A nanobody against a Lokiarchaeota GTP-binding protein

The starting design is a 119-residue nanobody modelled against a GTP-binding protein from a Candidatus Lokiarchaeota archaeon. Structures and outcomes alike are computed, with each change in binding reflecting how a predictive model rates the variant's interface.

Target sequence: MEVETAVKTKKVSFIGTSGVGKTTLIKMLTNNVIPTEHQPTIALDFQNINFKDLQISMWELGGQEQFQFMWDDFIKGSSLICVVSDSTEKNVLETKKIISKYNNKRNQMIAIANKQDNKNKTLSPKEIQKSLGIETIGMVAIEKSNRRILLNLLEEKMRSL

Starting nanobody, numbered sequentially rather than by an antibody scheme: QVQLVESGGGLVQAGGTLKLSCAASGSISGIQRMAWYRQAPGKQRELVASIHKFGITNYADSVKGRFTISKDNAENTLYLRMNSLKPEDTAVYYCKAEEAIGDEFYEYWGQGTQVTVSS

Predicted complex (target, then binder):
Amino acid sequence: MEVETAVKTKKVSFIGTSGVGKTTLIKMLTNNVIPTEHQPTIALDFQNINFKDLQISMWELGGQEQFQFMWDDFIKGSSLICVVSDSTEKNVLETKKIISKYNNKRNQMIAIANKQDNKNKTLSPKEIQKSLGIETIGMVAIEKSNRRILLNLLEEKMRSL
Amino acid sequence: QVQLVESGGGLVQAGGTLKLSCAASGSISGIQRMAWYRQAPGKQRELVASIHKFGITNYADSVKGRFTISKDNAENTLYLRMNSLKPEDTAVYYCKAEEAIGDEFYEYWGQGTQVTVSS
């Protein structure tokens, strides 16, 4: 029996305002049942997954404004920061402010343009990427096909470090 | 490196109380979160409770209202107070610490302590 056991894990932080679908994305990635009722995340939540030879710790940061002051500390140790938008024009503007506060050269940041199934009320991923100035990928978090795409993207970003 | 040593497990009757301890030592300044996990025979290890360095706690639904996680920062010791114990709480309980150093993230595990709740 070993006295000391350490496991190297890649940390991914999910940030974004309340209601953009962070919890749904994480439940999709963990193959958990996606609830029909949304409950806001209070301050912080966690899920772990294994994908291929990677152990990934996913940190969901609470999106309400009263919790955002803690984000500087919560993102420490992250190999990747995923900033999530619900793809509406209003939310993309809010997301741009978040990126300007938390994007730094030490952490990789990508945007996830969620809720792309609502074409009449959302900007395209290309439009959002142009506005945000960072790599942006479109998602519909409730669709299972997006799980593989997002997992492969996460793997790519974590291995490029 | 971080070293974790659990204690306080044992045999207790249903409805009873136990307090688990986990002493953390070594290079502990980067610890962001500590947690208790448990593993019953034939089952996967599951989160019981966690506490972040800002005092934010999370609990499994099965233990809410019965278990309390706390941390003594001066002694670097994590606690789990378990009240109203049920036979279903029988498991090996593990302490975990999560440490961020720069852009790297490490998890450390203790060796576990057995809790047995008899009916």

The binder's CDR2 sets H52, F54 and I56 against a hydrophobic patch formed by the target's A43, L44, W59, M70 and F74. In CDR1, Q32 hydrogen-bonds to target K11 and R33 rests on target F46. CDR3 and the framework just beyond it run alongside the target's N-terminal segment, making backbone hydrogen bonds to target T5, V7 and T9. This design is the first baseline, and each improvement becomes the baseline for what follows.

The first design, F105G in CDR3, gives a large predicted loss. The phenylalanine lies against target T9, K11 and W59, and with glycine the model cannot place the binder reliably. Losing the ring probably uncovers that surface and loosens the loop.

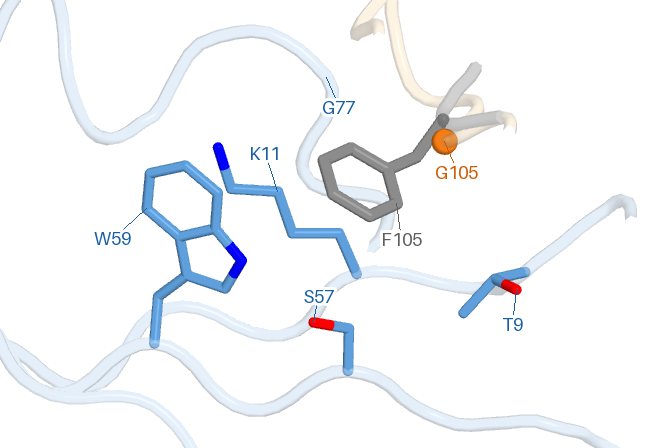
F105G laid onto the baseline pose near target T9, K11 and W59, with the old side chain gray, the new one orange and target residues blue. In every panel, a dashed line is a polar contact in that particular model; some don't hold up in repeat predictions, and the text doesn't count them.

N58K in CDR2 is predicted to be neutral. The asparagine's hydrogen bond to the backbone of target L44 disappears, and the lysine only grazes target Q39, D45 and F46. That bond seems dispensable in this setting.

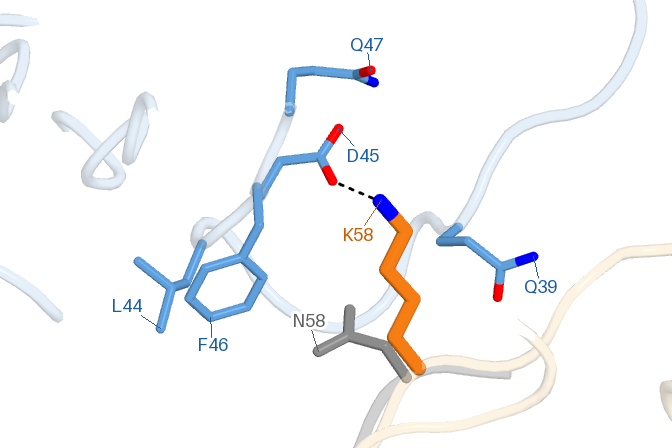
N58K with target Q39, L44, D45 and F46.

Together, F54Y, F105D and Y106F are strongly disfavored by the calculation. In the baseline, F54 sits on target M70, D73 and F74, and Y106 on target K8. No dependable pose emerges, so the causes cannot be separated, though a small charged aspartate at 105 is a likely contributor given the glycine result.

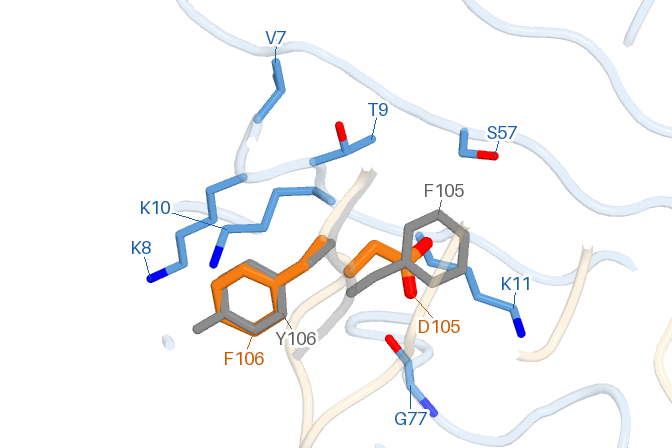
F105D and Y106F laid onto the baseline pose near target K8, T9 and K11.

The next design combines K53E, N58R and G102T and is predicted to be deleterious. The binder's K53 forms a salt bridge with target D73, which glutamate could repel, while its G102 bonds backbone to backbone with target G77, where a branched threonine might fit poorly. Both explanations are tentative, since the variant's placement is uncertain.

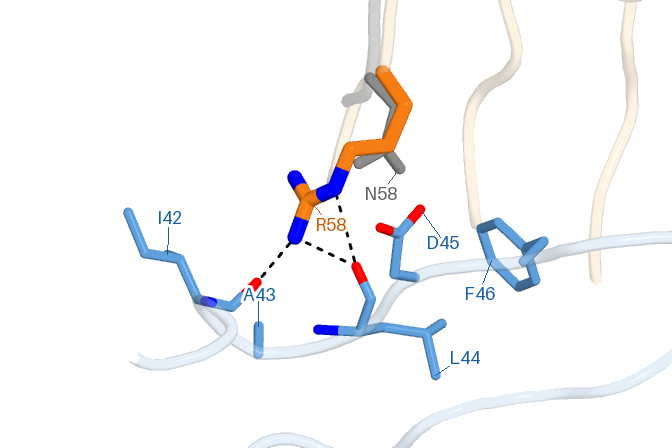
N58R with target I42, A43, L44, D45 and F46.

A large predicted loss follows from R33L, I56W and A100D. These replace side chains that touch target F46, the target's A43, M70 and F74, and target K76, respectively. Tryptophan may be too bulky at 56, but the model settles on no pose and none of the substitutions can be singled out.

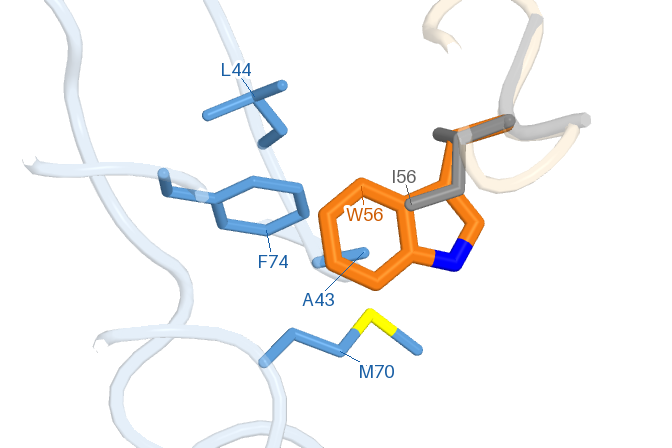
I56W laid onto the baseline pose near target A43, L44, M70 and F74.

On its own, Y106F is neutral in the calculation. Either ring leans on target K8, so the hydroxyl appears to add little. This also points to F54Y or F105D as the likelier trouble in the earlier combination.

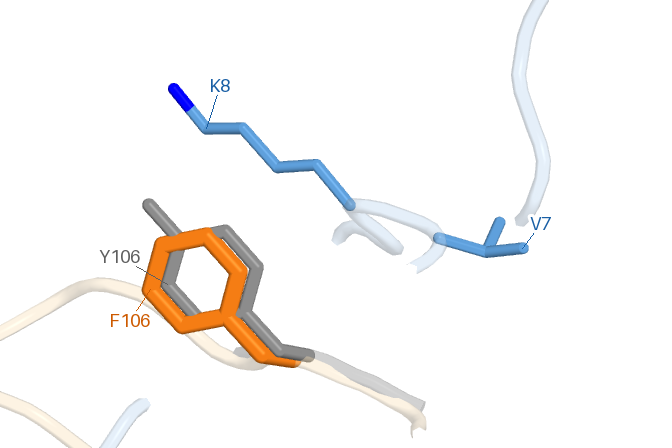
Y106F with target V7 and K8.

E107Q in CDR3 brings neither a predicted gain nor a loss. Glutamine gives up the contact with target T9 but keeps the main-chain hydrogen bond to target V7, which does not need a charged side chain.

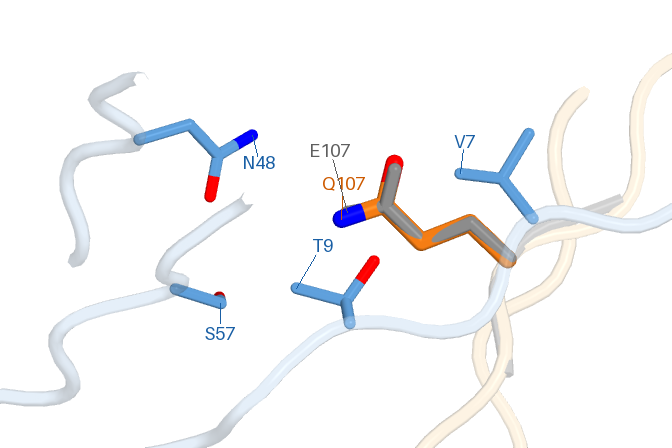
E107Q with target V7, T9, N48 and S57.

H52Y in CDR2 is predicted to be beneficial. Histidine touches target L44, W59 and F74, while tyrosine touches only L44 and W59, so added contacts do not explain the gain. A side chain more hydrophobic than histidine may simply suit this patch better. Y52 joins the baseline.

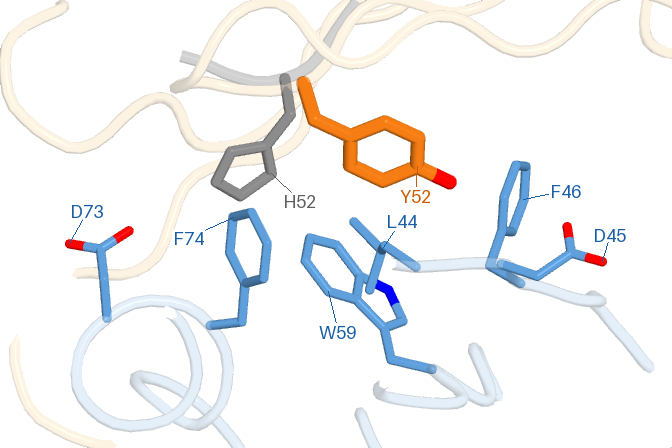
H52Y with target L44, F46, W59 and F74.

Changing that position again, Y52L, is predicted to be neutral. Leucine keeps target L44 and trades target W59 for F74. The binder shifts, its R33 gaining a salt bridge with target E37 and its E107 losing the backbone bond to target V7. Hydrophobic character therefore seems to matter more than aromaticity at 52. The baseline keeps tyrosine.

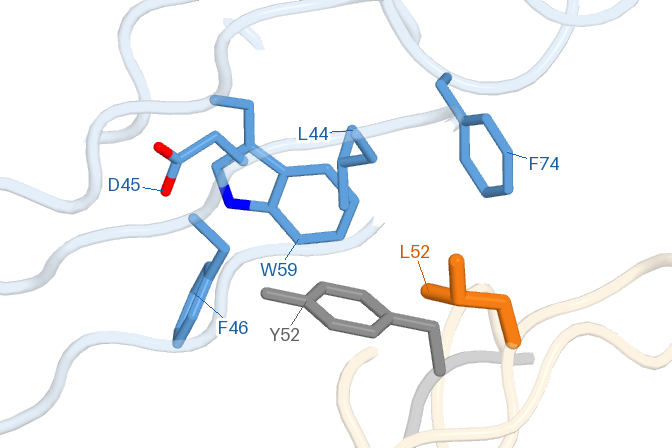
Y52L with target L44, W59 and F74.

The calculation strongly disfavors R33Q, Y52W and Y108L in combination. Tryptophan spreads over more of the target, adding T41, F46 and F74, and L108 still meets target A6. Q33, however, leaves the rings of target F46 and W59 to hydrogen-bond with target Q39. Lost packing at 33 or crowding at 52 could be responsible, and the wider contact at 52 does not rescue the design.

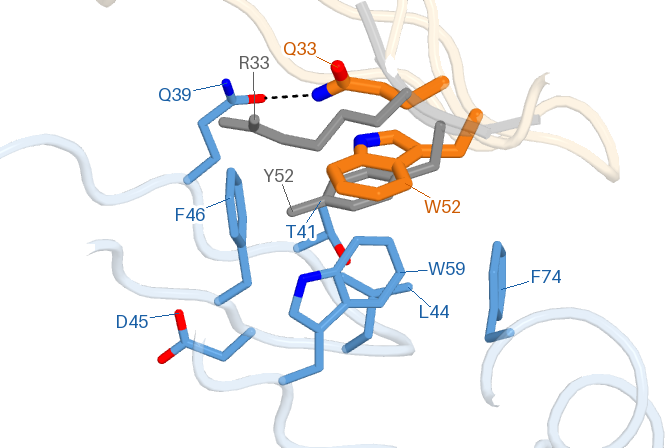
Y52W and R33Q with target Q39, T41, L44, F46 and W59.

With A100N, F105Y and Y108H, the predicted loss is large. In the baseline, A100 touches target K76, Y108 touches target A6, and F105 nestles among target T9, K11, S57 and W59. All three replacements are more polar and may sit badly at these packing sites, but without a trustworthy pose their roles remain unresolved.

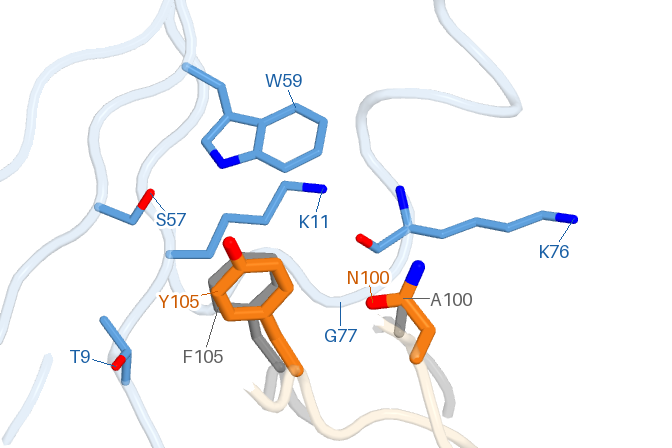
F105Y and A100N laid onto the baseline pose near target T9, K11, W59 and K76.

R33L alone is predicted to be deleterious. Leucine contacts target F46 and W59 just as arginine does, and the only bond lost is elsewhere, between binder E107 and target T9. The contacts offer little explanation, although arginine's flat, positive tip can interact with aromatic rings in a way leucine cannot.

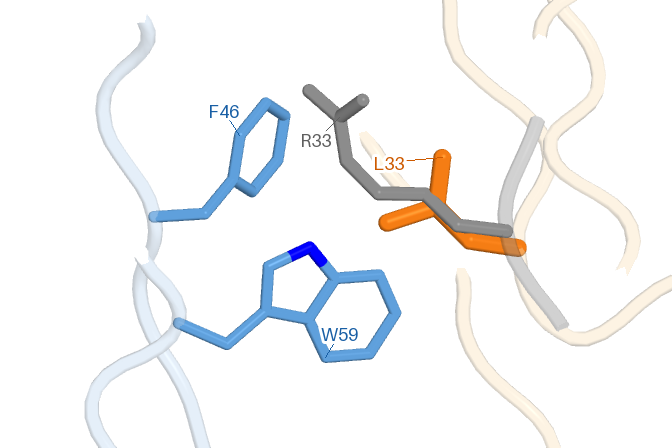
R33L with target F46 and W59.

K53L in CDR2 yields a predicted gain. The salt bridge to target D73 goes, but leucine stays against that residue and also reaches target F74. Elsewhere, the binder's R33 and framework Y37 engage target E37. Extending the hydrophobic contact plausibly outweighs an ion pair, especially as the lysine lay near the like charge of target K76 in the starting design. L53 is carried forward.

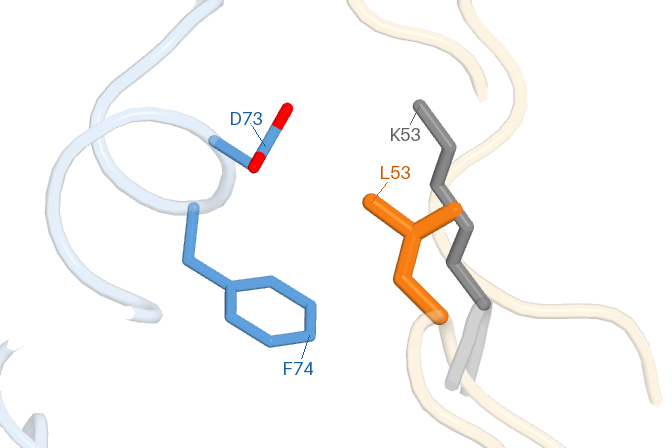
K53L with target D73 and F74.

The combination of N58K, E98H and Y106F is favored by the calculation. K58 hydrogen-bonds to the backbone of target I42 and L44, replacing the asparagine's contacts with target Q39, P40 and T41. In CDR3, H98 settles onto target F46 and W59, which glutamate only brushed, while F106 has no persistent contact. Histidine is an appealing explanation, since it suits an aromatic surface and the other two substitutions were neutral alone. Those results came from the starting design, however, and E98H is not isolated. All three enter the baseline.

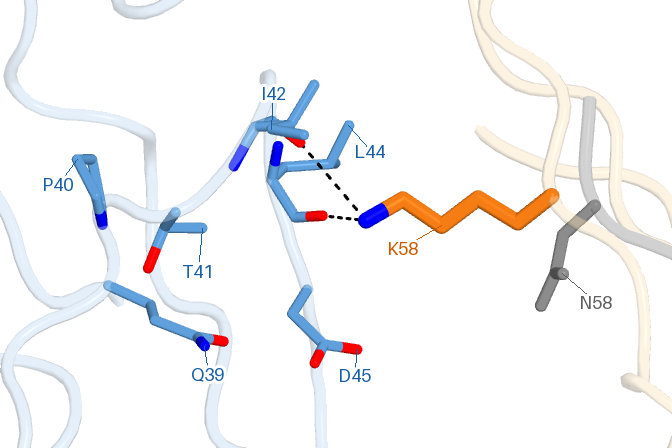
N58K with target Q39, P40, T41, I42 and L44.

E104D in CDR3 is predicted to be neutral. Glutamate hardly reaches target G77, whereas aspartate forms a salt bridge with target K8. The pair may be too exposed to water to contribute much, and the baseline keeps E104.

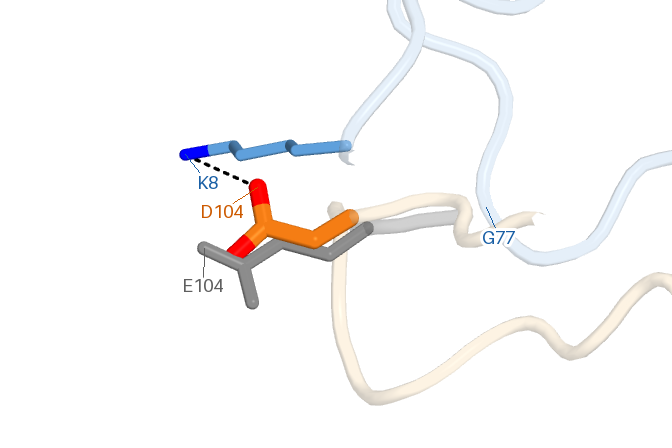
E104D with target K8 and G77.

The best design overall carries H52Y, K53L, N58K, E98H and Y106F. It shows a large predicted gain over the start, and its interface is modelled with confidence.

Final nanobody: QVQLVESGGGLVQAGGTLKLSCAASGSISGIQRMAWYRQAPGKQRELVASIYLFGITKYADSVKGRFTISKDNAENTLYLRMNSLKPEDTAVYYCKAHEAIGDEFFEYWGQGTQVTVSS

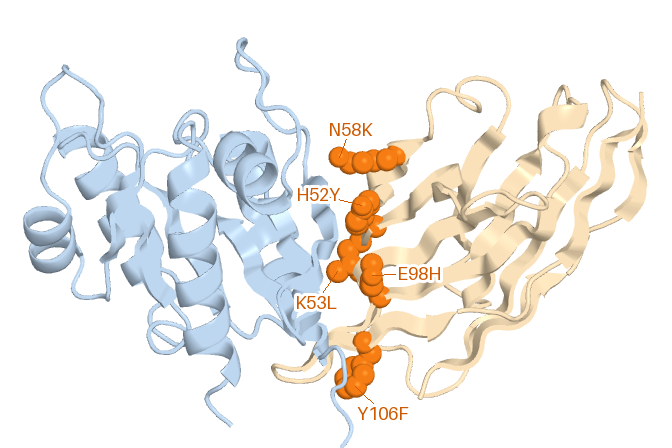
The final complex, with the target pale blue, the binder pale orange and side chains that differ from the start as orange spheres.

The predictions favor a binder that covers the target's hydrophobic surface at L44, F46, W59, M70 and F74. Binder position 52 does well with tyrosine or leucine, and 53 with leucine, next to the original F54 and I56. Arginine is preferred to leucine at 33, and H98 shares its contact with target F46 and W59, though it is supported only in combination. Phenylalanine is the choice at 105, against target T9, K11, S57 and W59. Around this core, binder Q32, K58 and G102 hydrogen-bond to the target's backbone, while 104, 106 and 107 tolerate conservative changes.

The clearest substitutions to avoid are F105G and R33L. Aspartate or tyrosine at 105, tryptophan at 52 or 56, and glutamate at 53 also deserve caution, though they appear only in disfavored combinations. Overall, the calculation favors well-fitted hydrophobic packing on this target over an additional salt bridge at its edge.